# Mutating a minibinder against a DUF1905 protein

The target was a DUF1905 domain-containing protein from Bacteroidota.

Target sequence: MPVKYTIQHFGPGGMHFISLDAATAKKLSAKGNKRVLCRINDTIEIHAALMKTKEGMPYVMIGSKYLKKLKLKKGNVVKAEIKIDTSELQFNIPEEFAAVMDTDPKAKEIFNGLTDGNKRGLIALVNMVKSTDKKIERALKIAERIKYGITSPQKILKKEQL

Starting minibinder sequence: DDFDFDFDNEEIAIKVLDFLKELSENPDEVAEEIAKELGKEKAFKVFGKILDILGEFILDDLAEKLMGFVEELKNQ

Predicted structure:
């Protein structure tokens, strides 16, 4: 059942967040869990970290791109359902990346053999691209280069790494 | 607002990735250097952008550490 939360901000240099009560945070952190799935205003789901301030206040960070997409700012009240993120990568997989992998079985096989951290790093490079056409282009480049043995997010875009 | 990383540009993306590696290896030193080089006002804008990027790469522990640094800097 969705609960009301106020969008807050830590001030200059900080981030937007929603603060959790102790009981909710305890349930979400069960068995050492650190990632949550947050469905905001029944419109989008975001994968987010369960974090704490130095004083021990639990919170969920809300990235600026989601606030812009939802047209939200500090002080706005949202309805959100927050649960333990049980997805395989605990991370957003863009449709453009999935489509490229579905059309390239060799790239998909290599990608699926990578560590979760390596997978997330490669996917992040697609998630951060703004347009669908550019996401597809980036995903195609990643797919091609992993087939040549370049799998590090640190190296995948460098021109002279073949 | 007036400072966005353009990840469509591969050269910028590469520089950001190299920076994230440095930050993950030496978080306190890198954060202090940014504050010293830019001064508080500009450093705060940069830290906000870095925190967004850290969330996109699931560098959650690093983001939490950087947020702690930002909070201490506000109190100086």

Nothing here was measured experimentally; all structures and effects on binding are computational predictions.

## Binder helices 1, 3 and 4

I53V, in helix 3, left predicted binding about the same as in the starting design. Valine is a carbon shorter than isoleucine but still reached target Met128, so either branched side chain seemed to serve. The mutation was not kept.

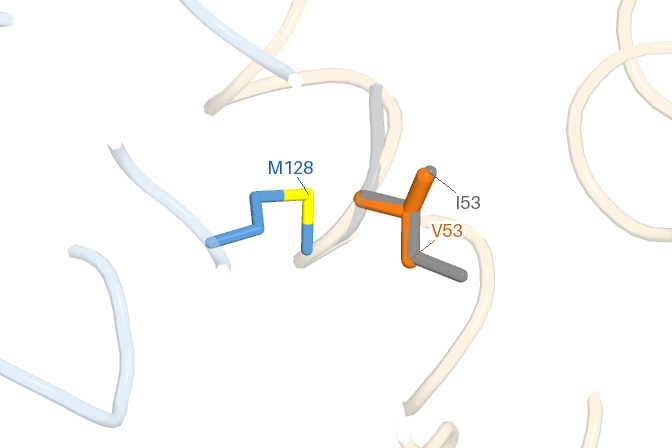
I53V beside target Met128, with the old side chain in gray, the new one in orange and the target in blue. The close-ups each come from a single predicted structure, whose polar contacts are dashed; the text goes by what most predictions agree on, which may be fewer bonds.

E10R/D60E/M67A was a far poorer predicted binder than the start and was dropped. Binder Glu10 and Asp60 had formed salt bridges with target Lys141 and Arg35, while binder Met67 had rested against target Phe10, Gly14 and Met15. Reversing a charge, lengthening an acid or removing hydrophobic bulk could each have hurt, but the design could not be placed reliably on the target, leaving its contacts unknown.

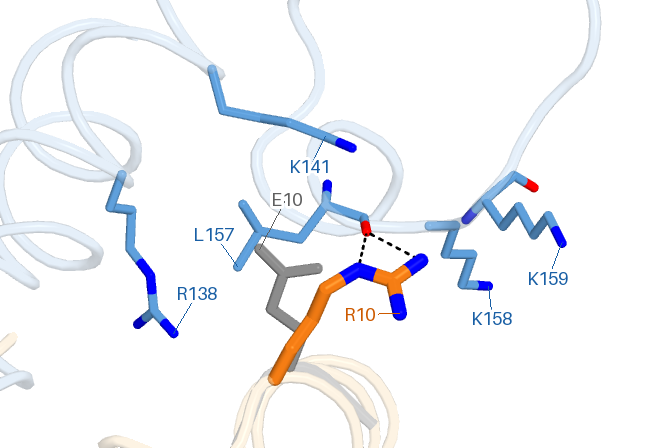
E10R with target Arg138, Lys141, Leu157, Lys158 and Lys159.

G68H, in helix 4, was predicted to stabilize the complex. Glycine had only grazed target Lys54. Histidine lay against target Thr53 and Lys54 and hydrogen-bonded to the backbone of Lys52 and Lys54. Its polar ring probably helped by filling empty space while pairing with exposed backbone groups. This became the best design so far.

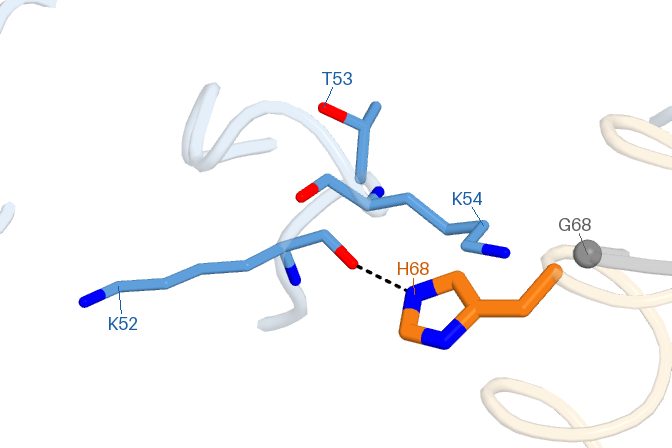
G68H with target Lys52, Thr53 and Lys54.

Adding E71D made no appreciable difference in silico. Binder Glu71, a turn beyond His68, had touched target Lys54 and hydrogen-bonded to its backbone. The shorter aspartate lost these contacts and sat near the like charge of target Glu55. The contacts did not explain why this cost so little, and Glu71 stayed.

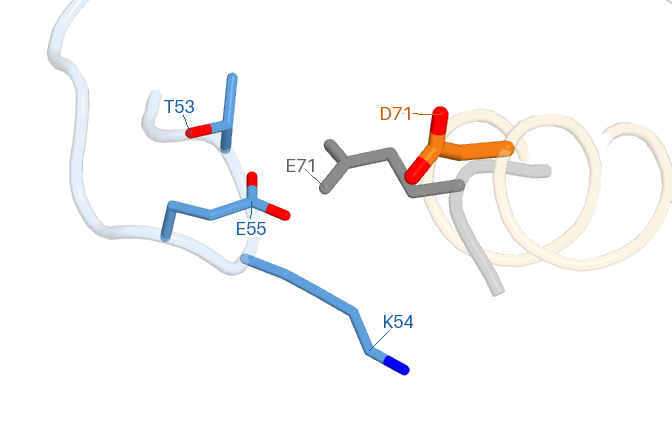
E71D with target Thr53, Lys54 and Glu55.

K21R, in helix 1, was expected to leave affinity essentially unchanged. Lysine had leaned on target Gln154, whereas arginine kept the charge but hardly reached it. That contact appeared to matter little, and lysine was retained.

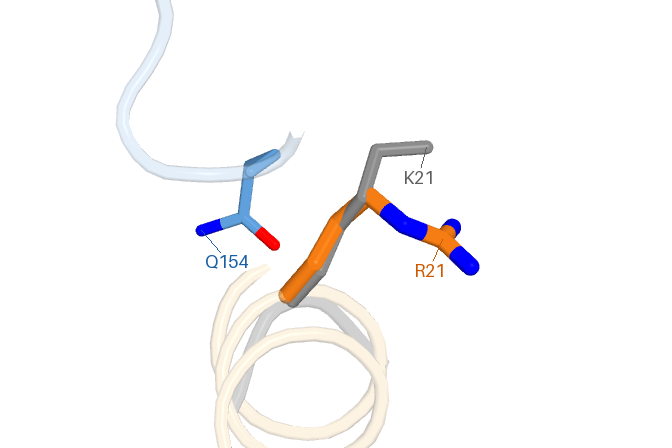
K21R beside target Gln154.

L17H/D18S/E64D badly underperformed the best design so far in silico and was discarded. Binder His17 stayed against target Leu125, putting a polar ring where leucine had matched a hydrophobic surface. Binder Ser18 lost the aspartate's salt bridge to target Lys158. In helix 4, Asp64 still touched target Met51 but no longer hydrogen-bonded to the Lys52 backbone. Any of these changes could have contributed.

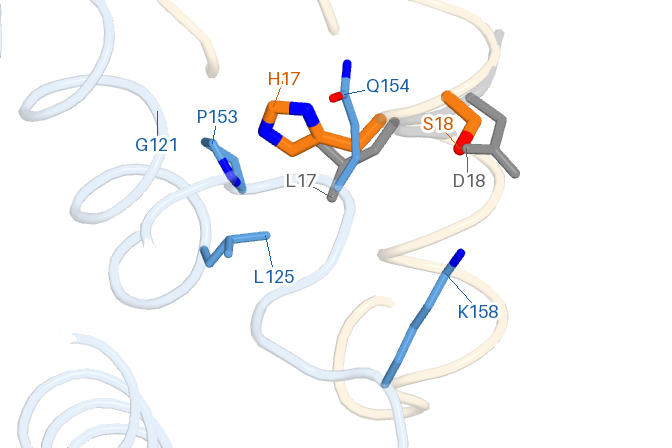
L17H/D18S with target Leu125, Pro153, Gln154 and Lys158.

## Binder helix 3, the adjoining loop and the flanking contacts

L51V/F57S/E64S was about as good a predicted binder as the best design so far. Binder Ser57 gave up most of the phenylalanine's contact with target Ala124, Leu125 and Met128, and binder Ser64 lost the hydrogen bond to target Lys52. Binder residue 51 shifted from target Gly14 and Met15 to Met61. New contacts from binder Met67 to target Met61 and from binder Val70 to target Met15 may have compensated. The mutations were not adopted.

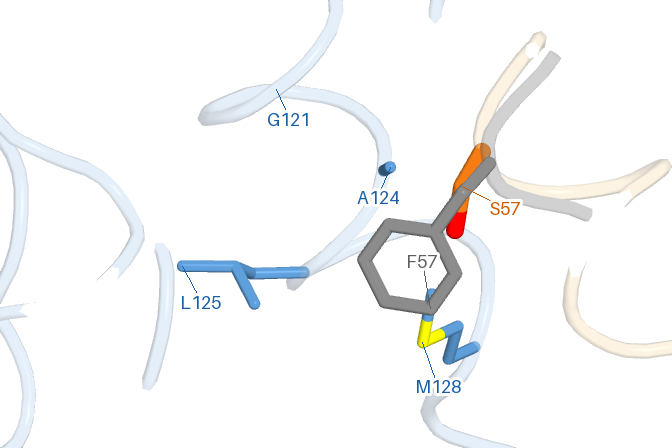
F57S with target Gly121, Ala124, Leu125 and Met128.

G55K/I58G/K74E was expected to enhance affinity. In helix 3, Lys55 reached target Met61 and Gly63 and hydrogen-bonded to the His47 backbone, where glycine had offered almost nothing. Binder Gly58, in the loop, surrendered most of the isoleucine's contact with target Arg35, Phe91 and Arg120. Binder Glu74 met target Phe10 and bonded to the Gly11 backbone, replacing the lysine's bonds to Phe10 and Pro12. Filling the space at position 55 was a plausible benefit, but no mutation was isolated. All three joined His68 in the best design so far.

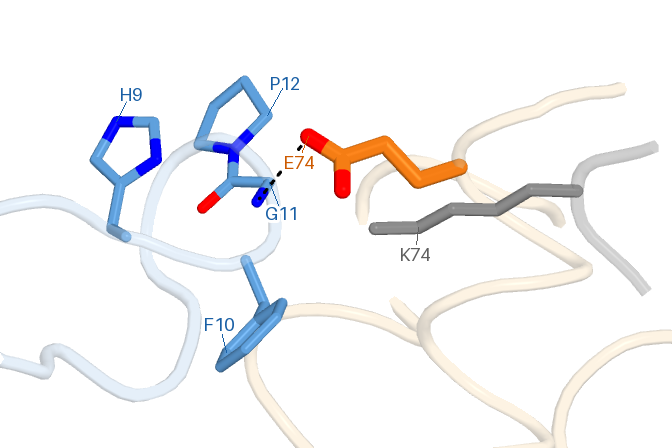
K74E with target His9, Phe10, Gly11 and Pro12.

E10Q/L51I/D60S was predicted to destabilize the complex severely and was rejected. It removed the binder acids that had paired with target Lys141 and Arg35, and reshaped the side chain lying against target Met15 and Met61. Losing these charge pairs together may have been too much, but no dependable bound arrangement emerged to show what replaced them.

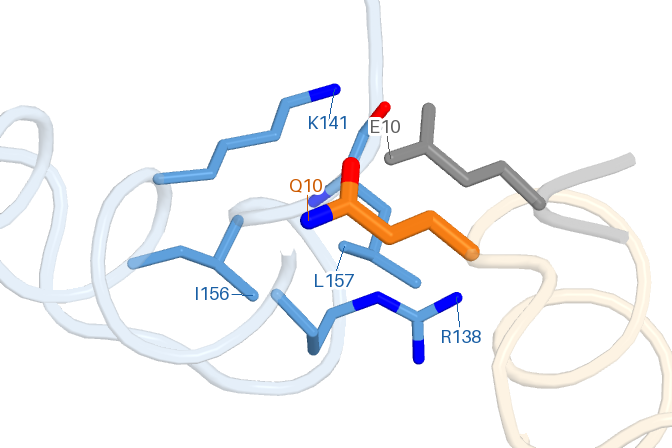
E10Q, overlaid on the earlier design's pose, with target Arg138, Lys141, Ile156 and Leu157.

I53V, tried on the updated binder, again had little effect on predicted affinity. Here isoleucine and valine both only brushed target Met128, so there was apparently little to lose. The best design so far was unchanged.

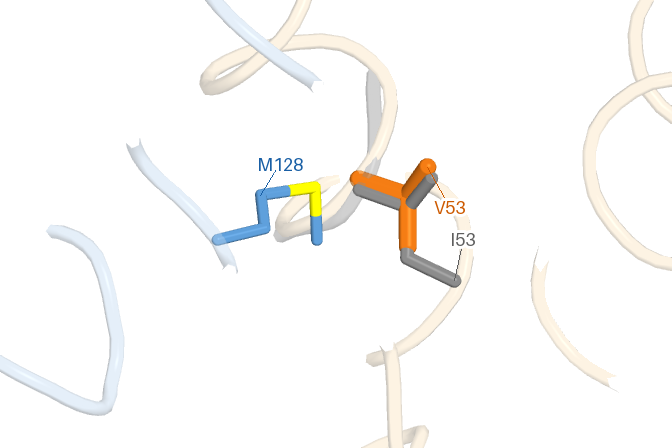
I53V next to target Met128.

E10L/I53V/E64K performed on a par with the best design so far in silico and was set aside. Binder Leu10 traded the salt bridge to target Lys141 for hydrophobic contact with Leu157, and binder Val53 settled against target Met128. Binder Lys64 stayed on target Met51 without the hydrogen bond to Lys52. The Glu10 salt bridge was thus dispensable in this combination, perhaps because nonpolar contacts made up for it.

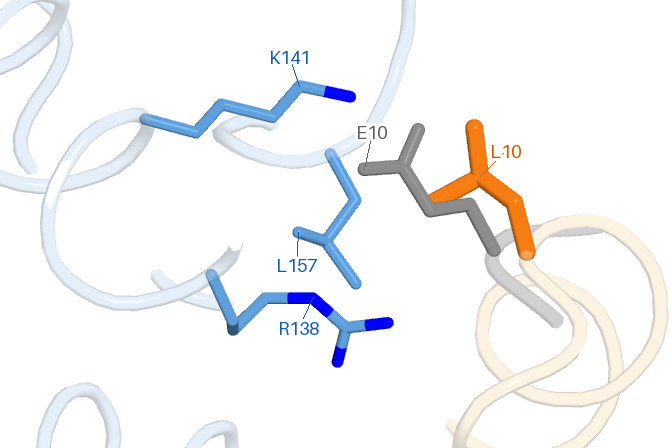
E10L with target Arg138, Lys141 and Leu157.

I53V/K55Q/E64Q gave a better predicted binder. Binder Gln55 hydrogen-bonded to the backbone of target Met61 and Gly63, in place of the lysine's bond to His47. An amide can both donate and accept hydrogen bonds, which may suit this stretch of backbone. Binder Gln64 preserved the glutamate's contacts without its charge, Val53 remained marginal, and nearby Glu56 gained a hydrogen bond to target Tyr66. Since I53V alone had been neutral, the glutamines were the likelier contributors, though their effects were not separated. All three mutations were carried forward.

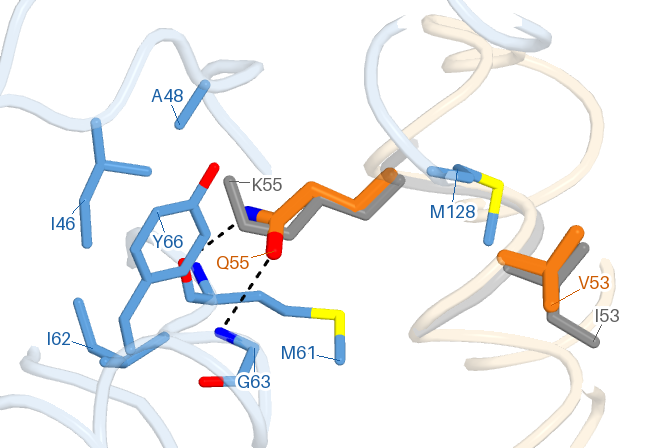
K55Q/I53V with target residues including Met61, Gly63, Tyr66 and Met128.

E56H/G58A/D60S was expected to reduce affinity and was not kept. Binder His56 still touched target Met128 but lost the salt bridge to Lys65 and the hydrogen bond to Tyr66. Binder Ser60 held target Arg35 by a hydrogen bond instead of a salt bridge, and binder Gln55 lost its bonds to the target backbone. Contact between binder Ala58 and target Phe91, and a new salt bridge from binder Asp61 to target Lys34, apparently did not repay these losses.

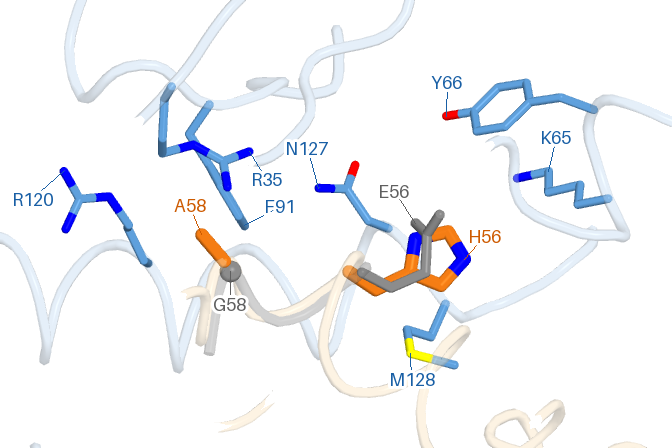
E56H/G58A with target residues including Arg35, Lys65, Tyr66, Phe91 and Met128.

## The target's hydrophobic patches and nearby lysines

With A63L/V70L/E74L, all in helix 4, the predicted stability of the complex hardly moved. Binder Leu63 reached target Met51 and Met61, which the small alanine had largely missed. Binder Leu70 and Leu74 both met target Phe10, with residue 70 leaving Met15. Meanwhile, binder Met67 lost target Met61, so the leucines may have redistributed hydrophobic contact as much as they added to it. None was retained.

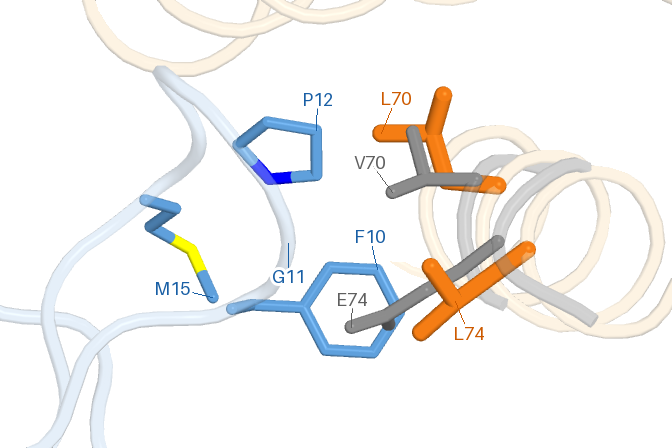
E74L/V70L with target Phe10, Gly11, Pro12 and Met15.

F57L, in helix 3, roughly matched the best design so far in silico. Leucine kept contact with target Ala124 and Met128 but lost Gly121 and Leu125. Together with the earlier serine design, this suggested that the aromatic ring was not essential despite its broad footprint. Binder Phe57 was left in place.

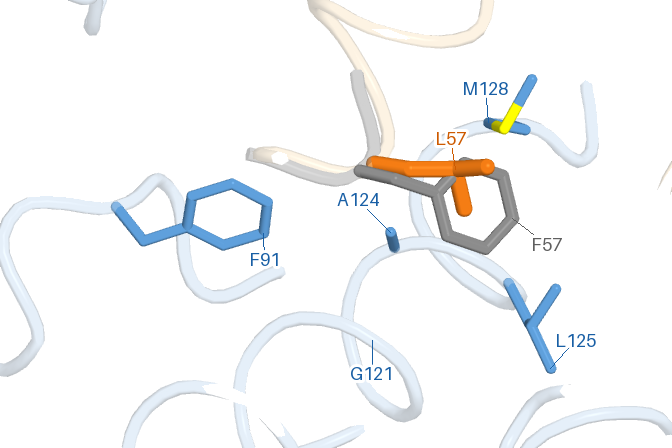
F57L with target Phe91, Gly121, Ala124, Leu125 and Met128.

L17F/K21E/E71I was a poorer predicted binder and was dropped. Binder Phe17 kept the leucine's contacts with target Leu125 and Pro153 and added Gln154, but binder Phe7 lost its hold on Leu125, possibly through crowding. Binder Glu21 made no lasting contact, whereas lysine had reached target Gln154. Binder Ile71 touched target Phe10 and Thr53 but lost the hydrogen bond to the Lys54 backbone. Earlier single mutations at 21 and 71 had shed similar contacts harmlessly, which cast suspicion on Phe17 or the charge reversal without settling the cause.

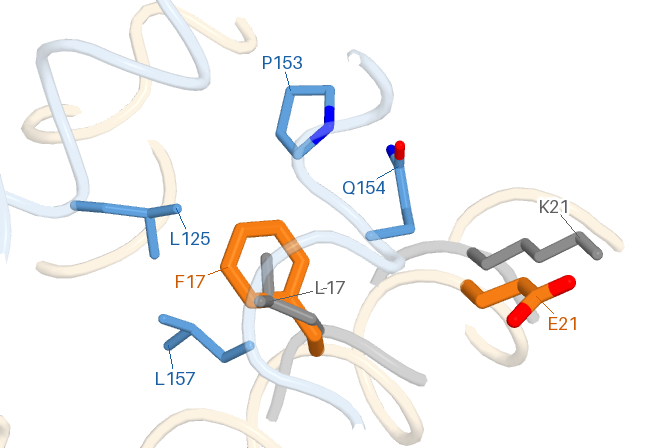
L17F/K21E with target Leu125, Pro153, Gln154 and Leu157.

D8Q/E10R/G58W was expected to reduce affinity sharply and was rejected. Binder Gln8, in the loop before helix 1, lost the aspartate's hydrogen bond to the backbone of target Lys130. Binder Arg10 put a positive charge beside target Lys141, where glutamate had formed a salt bridge. Binder Trp58 regained the original isoleucine's contacts with target Arg35, Phe91 and Arg120, while binder Gln55 lost its bond to target Met61. Repulsion from a lysine-rich surface was a plausible cause, though the tryptophan's bulk could also have hurt.

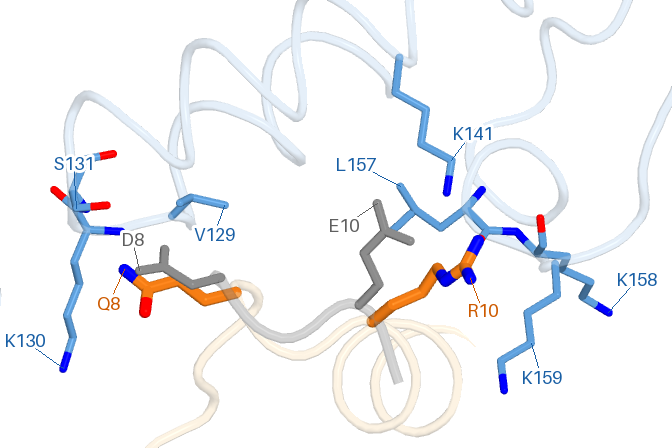
D8Q/E10R with target residues including Val129, Lys130, Lys141, Leu157 and Lys159.

E72W, in helix 4, was predicted to neither stabilize nor destabilize the complex appreciably. Glutamate had formed a salt bridge with target Lys54, which tryptophan merely skimmed. That charge pair seemed to contribute little, and the mutation was not taken up.

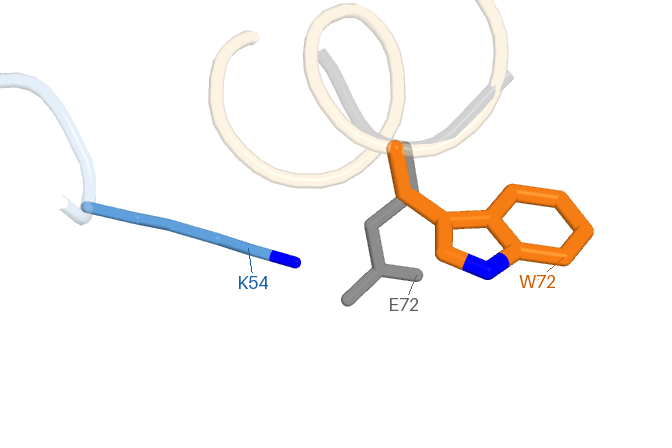
E72W beside target Lys54.

## The whole interface

The best design overall carried I53V/G55Q/I58G/E64Q/G68H/K74E and was a far better predicted binder than the start, with a confidently modelled interface.

Final sequence: DDFDFDFDNEEIAIKVLDFLKELSENPDEVAEEIAKELGKEKAFKVFGKILDVLQEFGLDDLAQKLMHFVEELENQ

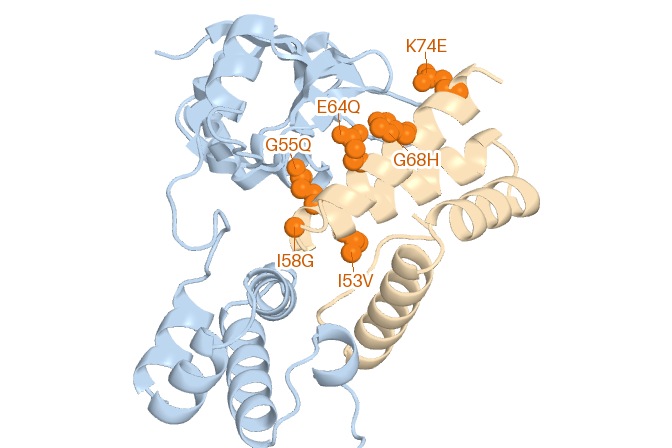
The final complex, with the target in pale blue, the binder in pale orange and side chains that differ from the start as orange spheres.

The predictions favored polar side chains that reach the target's exposed backbone. Histidine at binder position 68, beside target Lys52 to Lys54, was the only gain traced to a single mutation. Glutamine at 55, bonded to target Met61 and Gly63, and glutamine at 64, bonded to target Lys52, were favored as part of a combination.

They also favored acids facing the target's basic residues: binder Asp8 near target Lys130, and binder Glu10, Asp18, Glu56 and Asp60 paired with target Lys141, Lys158, Lys65 and Arg35, respectively. This evidence came from combined mutations, and leucine was tolerated at position 10 in one of them. Hydrophobic contact came from binder Phe7, Leu17 and Phe57 around target Leu125 and Met128, and from binder Leu51 and Met67 on target Met15 and Met61. Binder positions 53, 57 and 72 accepted substitutions with little predicted effect, and extra leucines in helix 4 brought no clear gain.

The predictions argued against arginine at binder position 10, a polar or bulkier ring in place of Leu17, and replacing Asp60. Every design with one of these changes underperformed in silico, although each carried other mutations too.